# Antibody variants against a YCII-related domain-containing protein

The target is a YCII-related domain-containing protein from Pseudomonadota, possibly a single domain of it: MWRHDVKTVVILTLKTGASGEALARLSAQETEAVWQGFATGCVRAAYGLLEGAGAVLELETATAEEAARYVDSLPYVAQGLLDVRRCALKPFSGFAMLTK

The starting antibody Fv has these heavy and light chains: VH: QVQLVQSGAEVKKPGSSVKVSCKASGGTFSFSLIHWVRQAPGQGLEWIGRIFPLLDWTNYNQKFKGRATITADKSTSTAYMELSSLRSEDTAVYYCARKDFEGDKASEYWGQGTLVTVSS VL: QIQLTQSPSSLSASVGDRVTITCSASSSSDDFYWYQQKPGKAPKAWIYYVSNLFSGVPSRFSGSGSGTDYTLTISSLQPEDFATYYCQQDYGDIVTFGGGTKVEIK

Predicted starting complex, target first:
Amino acid sequence: MWRHDVKTVVILTLKTGASGEALARLSAQETEAVWQGFATGCVRAAYGLLEGAGAVLELETATAEEAARYVDSLPYVAQGLLDVRRCALKPFSGFAMLTK
Amino acid sequence: QVQLVQSGAEVKKPGSSVKVSCKASGGTFSFSLIHWVRQAPGQGLEWIGRIFPLLDWTNYNQKFKGRATITADKSTSTAYMELSSLRSEDTAVYYCARKDFEGDKASEYWGQGTLVTVSS
Amino acid sequence: QIQLTQSPSSLSASVGDRVTITCSASSSSDDFYWYQQKPGKAPKAWIYYVSNLFSGVPSRFSGSGSGTDYTLTISSLQPEDFATYYCQQDYGDIVTFGGGTKVEIK
């Protein structure tokens, strides 16, 4: 369990002035891209934001670069409709104190 | 075949609210743009706002911001438009319209309209 | 603020005439639509994305334009074309209709 995959949380928020018609036109492609991410094991969870237009993805990939390439390829991201924040994660180290 | 069926005509007093429903059948409701448009007697078309149900994302004509609330229930494929603080000039036929896209092709469907009459 | 100035507001023409309706927009967008509405009925979507006919729209109808100037043309007016025509522009998070053009058959 030393190192396998990198876990990345990706926060996607709708840009001000984003075209509603562009969002609708690309929505099937966007959904398919997220679904294919689940099929390949890259996407582990997908959520909508409770407030505001946006989503959160939990990714597991071999490298952080692979996660970035997947996100950059999402139709909404590629068309400049979303702001992207990626947070690469490490295990919470404090739990190591509990296993002794 | 996509159809949009709206709720029935309503008579309202000034200061009250109205909520018009628009039930869609056929197609994939979540991926559609649902617009609300009204037409006062003898007047043109006026855009109220829209919702994109996939993202629960709404946009409003500034004229109606603060009075109009557009929502969608994906489980019943139904959109709603609520207009509060009604006045006589809100008397109109209220339409829902659904835009669907398949690539660059567009399809568009209109509800039958809902007459809302605001009178004392 | 987006405005659509549609002209003329009304016109009368004979069957067989070529009819042209114009919309001038304050901003440019290719998300530009035309609608036909007959009295007492809901509008019908007529032309999308400037020049594409919706299914069932007769080929005598055409749309054109670029930048801020858009036209709807009926090449040979028929009795069933009596209606009011509206332009619409979708400009990101704002949608605006033109004032309408009532087409009357002489």

The site centers on a target helix bearing Gly20, Glu21, Leu23, Ala24, Arg25 and Ser27, with the Gly17 to Ser19 loop, Leu14 and Ala53 alongside. Antibody residues are labeled heavy or light, and all others are the target's. Numbering is sequential along each chain.

All structures and binding outcomes here are computed, not measured. Each candidate is made from and compared with the parent sequence, the best design so far, and its mutations carry forward only if it comes out ahead.

1. Light Tyr33Lys comes out far behind in the prediction. The tyrosine lies against Glu21 and hydrogen-bonds to it, whereas the mutant cannot be placed reliably. A positive charge apparently cannot replace the ring and its hydroxyl.

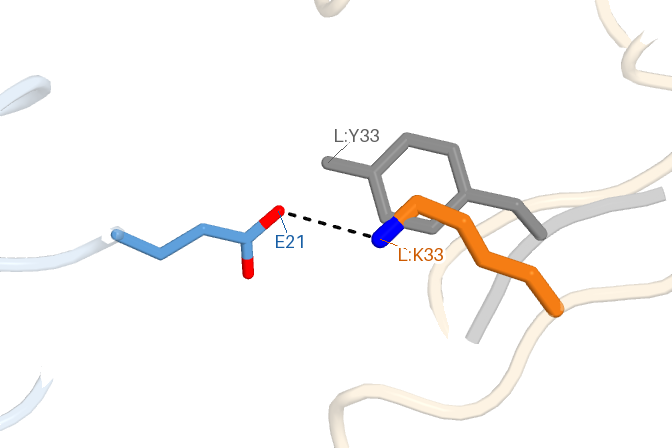
Light Tyr33Lys near Glu21, with the old side chain gray, the new one orange and the target blue. In every panel, a dashed line is a polar contact in that particular model; the description keeps to bonds found in a majority of the models.

2. Heavy Leu54Ser finishes about level with the parent sequence. This CDR-H2 leucine only grazes Ser27 and Tyr76, so there is probably little to lose when serine makes no lasting contact.

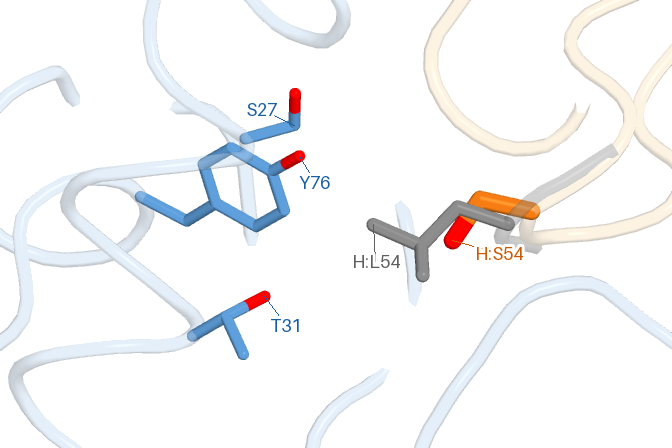
Heavy Leu54Ser near Ser27, Thr31 and Tyr76.

3. Heavy Leu33Thr with heavy Gly103Asn falls far behind, with no dependable model of the complex. The leucine covers Gly20, Glu21 and Ala24, while the glycine just brushes Arg25. Lost leucine packing is the likelier cause, though neither mutation is isolated.

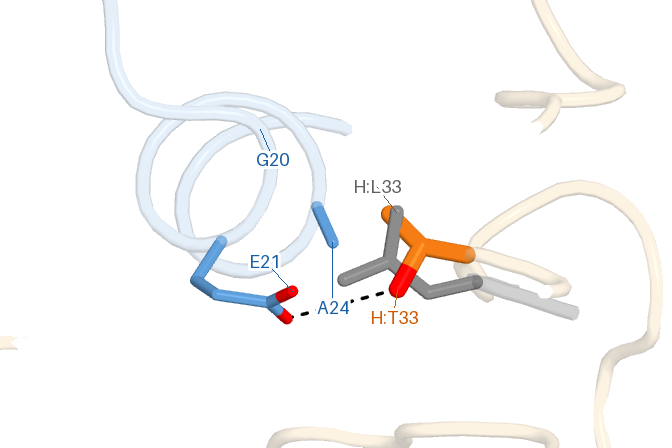
Heavy Leu33Thr beside Gly20, Glu21 and Ala24.

4. Heavy Phe31His with heavy Trp57Phe comes out ahead and becomes the parent sequence. Histidine settles against Ser27, which the old ring only skimmed, and the smaller ring at heavy 57 still meets Leu14, Gly20, Leu23 and Ala53. Glu21 gains a hydrogen bond from light Tyr49 and stops pressing against the like-charged light Asp90. Either mutation could be responsible.

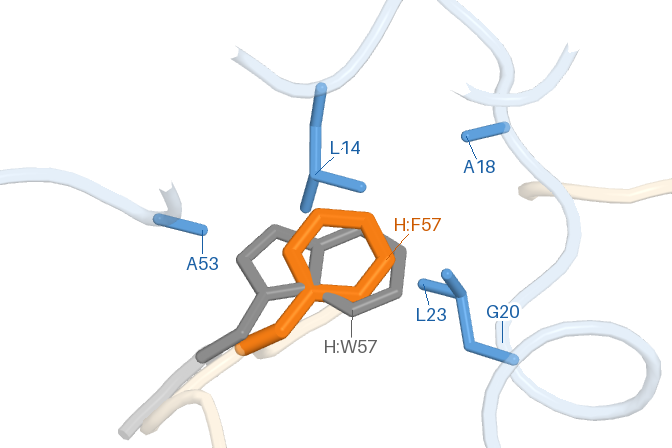
Heavy Trp57Phe among Leu14, Gly20, Leu23 and Ala53.

5. The prediction puts heavy Leu33Gln with heavy Phe52Val far behind. Glutamine trades the leucine's contacts with Gly20 and Glu21 for Ala24, while valine keeps Leu23 and Ala24 but misses Ser27. Heavy Leu55 and light Tyr33 also lose packing, suggesting a looser fit along the helix.

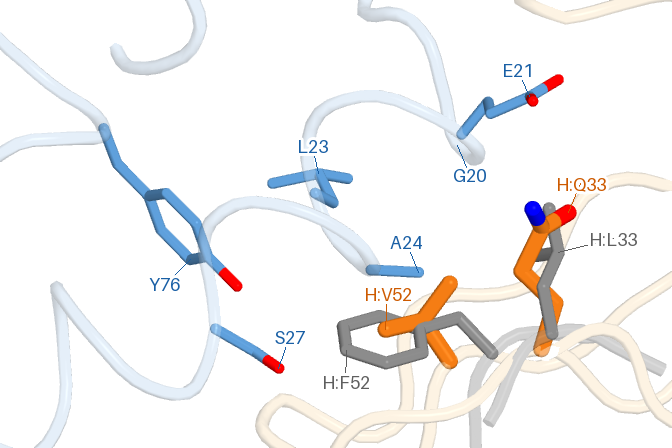
Heavy Phe52Val and Leu33Gln near Gly20, Glu21, Leu23, Ala24 and Ser27.

6. Light Gly92Leu leaves the prediction essentially unchanged. The CDR-L3 glycine skims Ala18 through Gly20, and leucine finds no steady partner. Light Asp93 gains contacts with Ser19 and Gly20, without evident benefit.

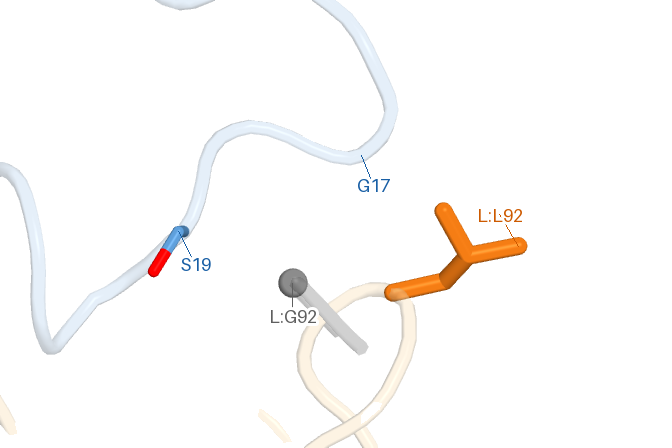
Light Gly92Leu near Gly17 and Ser19.

7. Heavy Phe52Tyr with heavy Lys99Pro lands far behind and yields no trustworthy pose. Proline cannot keep the lysine's salt bridge to Glu21 and may distort CDR-H3. Tyrosine adds a hydroxyl to a ring that lay against Leu23, Ala24 and Ser27, which could also contribute.

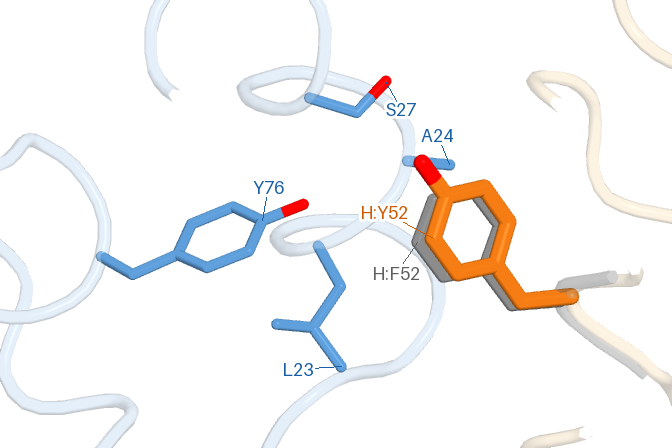
Heavy Phe52Tyr, laid onto the parent's pose, near Leu23, Ala24 and Ser27.

8. Heavy Arg50Lys with heavy Phe52His comes out behind. Lysine loses the arginine's faint contacts, and histidine hydrogen-bonds to Ser27 but gives up Leu23. Heavy Phe57 also leaves Leu14 and Ala53, so new polar bonds seem a poor exchange for hydrophobic packing.

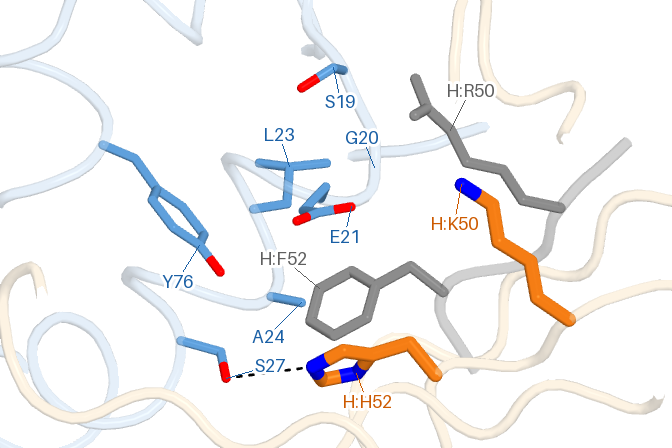
Heavy Phe52His and Arg50Lys near Gly20, Leu23, Ala24 and Ser27.

9. Heavy Arg50Leu roughly ties with the parent sequence. Arginine lightly touches Ser19 through Glu21, and leucine only Gly20, so this charge appears dispensable.

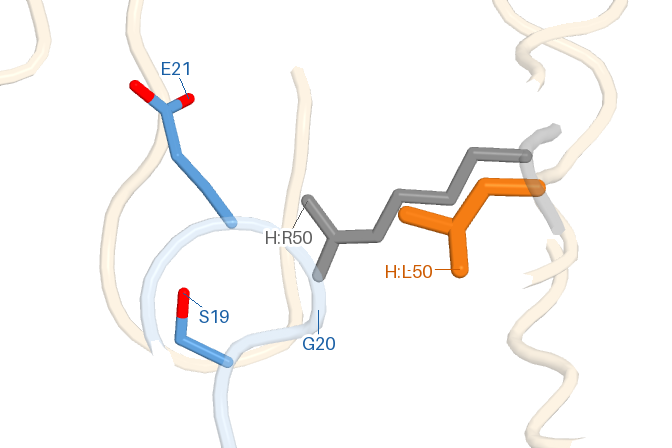
Heavy Arg50Leu beside Ser19, Gly20 and Glu21.

10. Heavy Leu54Ile with light Asp93Glu comes out neither ahead nor behind. Isoleucine grazes Ser27 as leucine did. Glutamate stays against Gly17 and adds a hydrogen bond to its backbone, but both mutations preserve the existing chemistry, which may explain the tie.

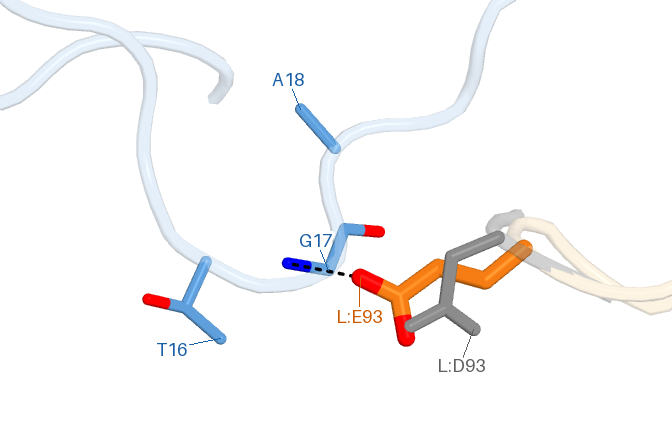
Light Asp93Glu near Thr16, Gly17 and Ala18.

11. With heavy Phe101Leu and light Gly92Tyr, the candidate drops behind. Leucine still meets Glu21, Ala24 and Arg25, the new tyrosine finds no steady contact, and light Tyr49 loses its bond to Glu21. Since light 92 tolerated leucine, losing the broad CDR-H3 ring is the more plausible cause.

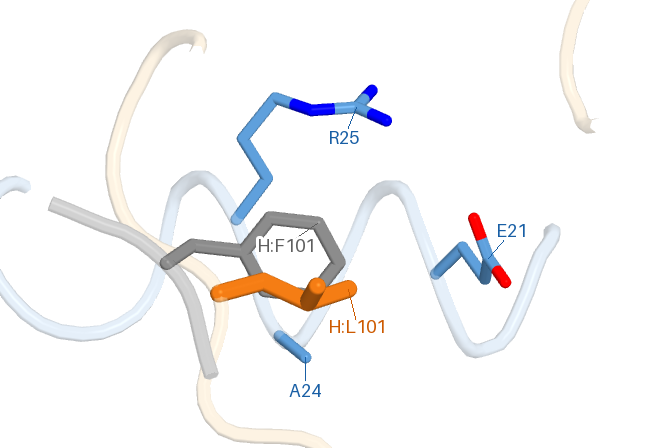
Heavy Phe101Leu beside Glu21, Ala24 and Arg25.

12. Heavy Lys99His with light Asp31His ranks behind the parent sequence. The light mutation removes an acid close to Glu21, but the heavy one breaks the salt bridge, and light Tyr33 lets go of Glu21 too. Those losses probably outweigh any relief of repulsion.

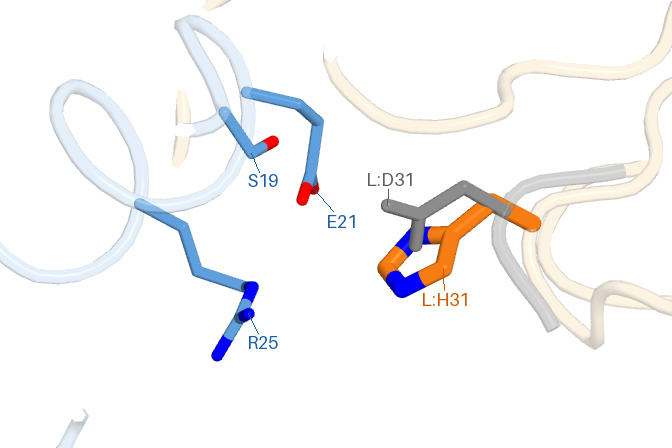
Light Asp31His near Ser19, Glu21 and Arg25.

13. Light Asp31Asn with light Gly92Asp moves ahead in the prediction, and both carry forward. Neutral asparagine only brushes Glu21, plausibly easing repulsion while heavy Lys99 stays in place. Light Asp92 has no steady contact, but light Asp93 now reaches Ser19 and the Gly20 backbone, and light Tyr49 rests against Glu21. The gain belongs to the pair.

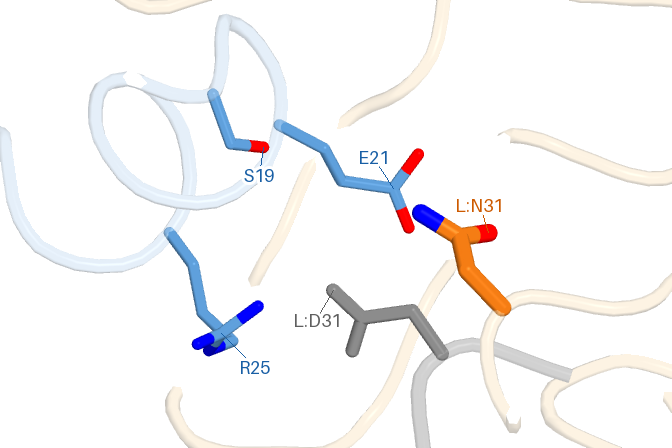
Light Asp31Asn near Ser19, Glu21 and Arg25.

14. Light Asn31Tyr comes out about even. Tyrosine turns a faint touch on Glu21 into packing and hydrogen-bonds to Arg25. The contacts do not explain why this brings no gain.

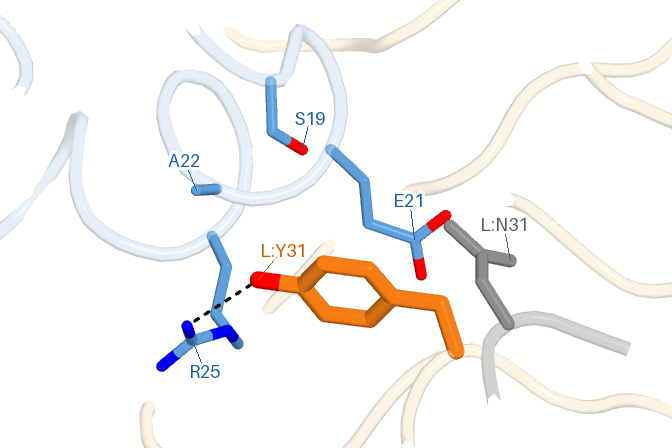
Light Asn31Tyr beside Glu21, Ala22 and Arg25.

15. Heavy Arg50Tyr with heavy Leu55Asn ends up behind. Tyrosine lies against Gly20, which arginine only grazed, and bonds to its backbone, but asparagine loses the leucine's packing against Leu23. That hydrophobic side chain likely prefers a nonpolar neighbor.

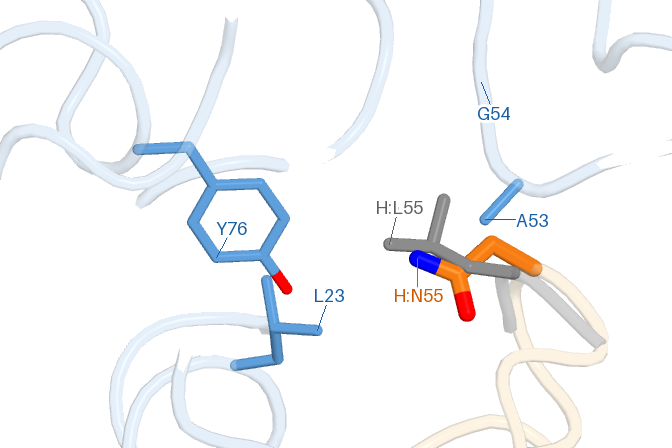
Heavy Leu55Asn near Leu23, Ala53, Gly54 and Tyr76.

16. Heavy Leu33Asn with heavy Phe101Gln comes out far behind. Asparagine bonds to the Gly20 backbone but leaves Glu21, and glutamine keeps none of the ring's contacts with Glu21, Ala24 and Arg25. Together, these amides seem unable to cover the helix.

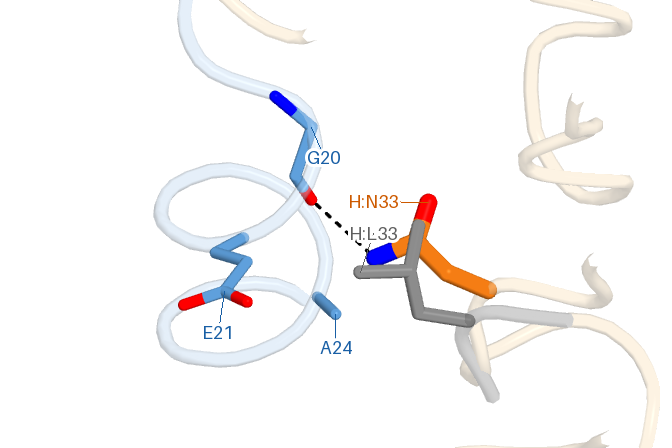
Heavy Leu33Asn beside Gly20, Glu21 and Ala24.

17. Light Asp93Asn pulls ahead and becomes the parent sequence. It keeps the Ser19 packing and Gly20 backbone bond and adds a bond to the Ala18 backbone, although heavy Leu33 slips off Gly20. Unlike aspartate or glutamate, an amide can both donate and accept hydrogen bonds, which may suit this loop.

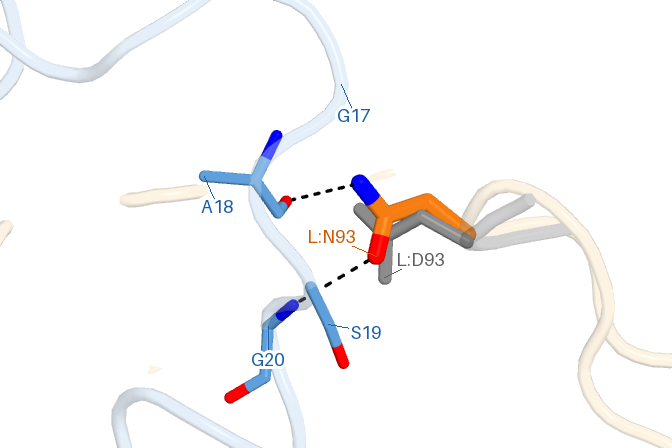
Light Asp93Asn along Gly17, Ala18, Ser19 and Gly20.

18. Heavy Gly103Ala makes no real difference to the prediction. Glycine's glancing contact with Arg25 disappears, and the added methyl seems to be tolerated without engaging the target.

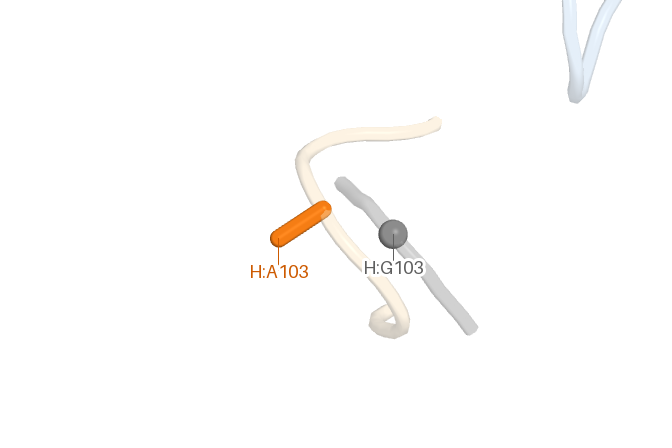
Heavy Gly103Ala, with no target residue near enough to draw.

The best design overall is candidate 17, which comes out far ahead of the start and has a confidently predicted interface. It carries heavy Phe31His and Trp57Phe with light Asp31Asn, Gly92Asp and Asp93Asn: VH: QVQLVQSGAEVKKPGSSVKVSCKASGGTFSHSLIHWVRQAPGQGLEWIGRIFPLLDFTNYNQKFKGRATITADKSTSTAYMELSSLRSEDTAVYYCARKDFEGDKASEYWGQGTLVTVSS VL: QIQLTQSPSSLSASVGDRVTITCSASSSSDNFYWYQQKPGKAPKAWIYYVSNLFSGVPSRFSGSGSGTDYTLTISSLQPEDFATYYCQQDYDNIVTFGGGTKVEIK

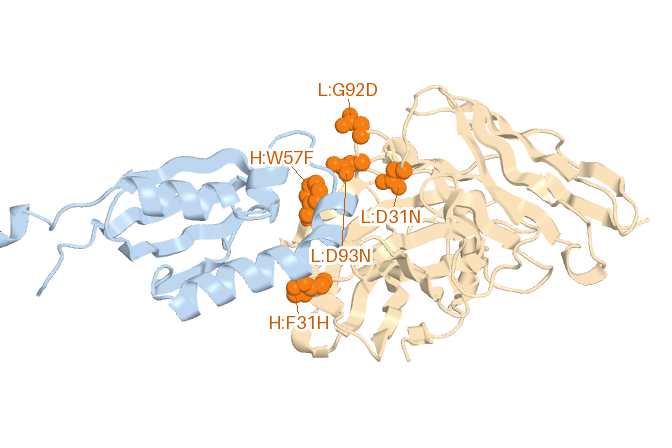
The final complex, with the target pale blue, the antibody pale orange and the mutated side chains as orange spheres.

The predictions favor surrounding Glu21 with a salt bridge from heavy Lys99 and hydrogen bonds from light Tyr33 and light Tyr49, probably with a neutral residue at light 31. Along the helix they favor nonpolar cover: leucines at heavy 33 and 55 and phenylalanines at heavy 52, 57 and 101. Polar side chains fit the edges, where heavy His31 meets Ser27 and Thr31 and light Asn93 bonds to the loop backbone.

Heavy 50, 54 and 103 and light 92 tolerate some variation. The predictions disfavor removing Glu21's bonding partners, or making the central packing residues smaller and more polar, even in exchange for a new hydrogen bond, although most of that evidence comes from paired mutations.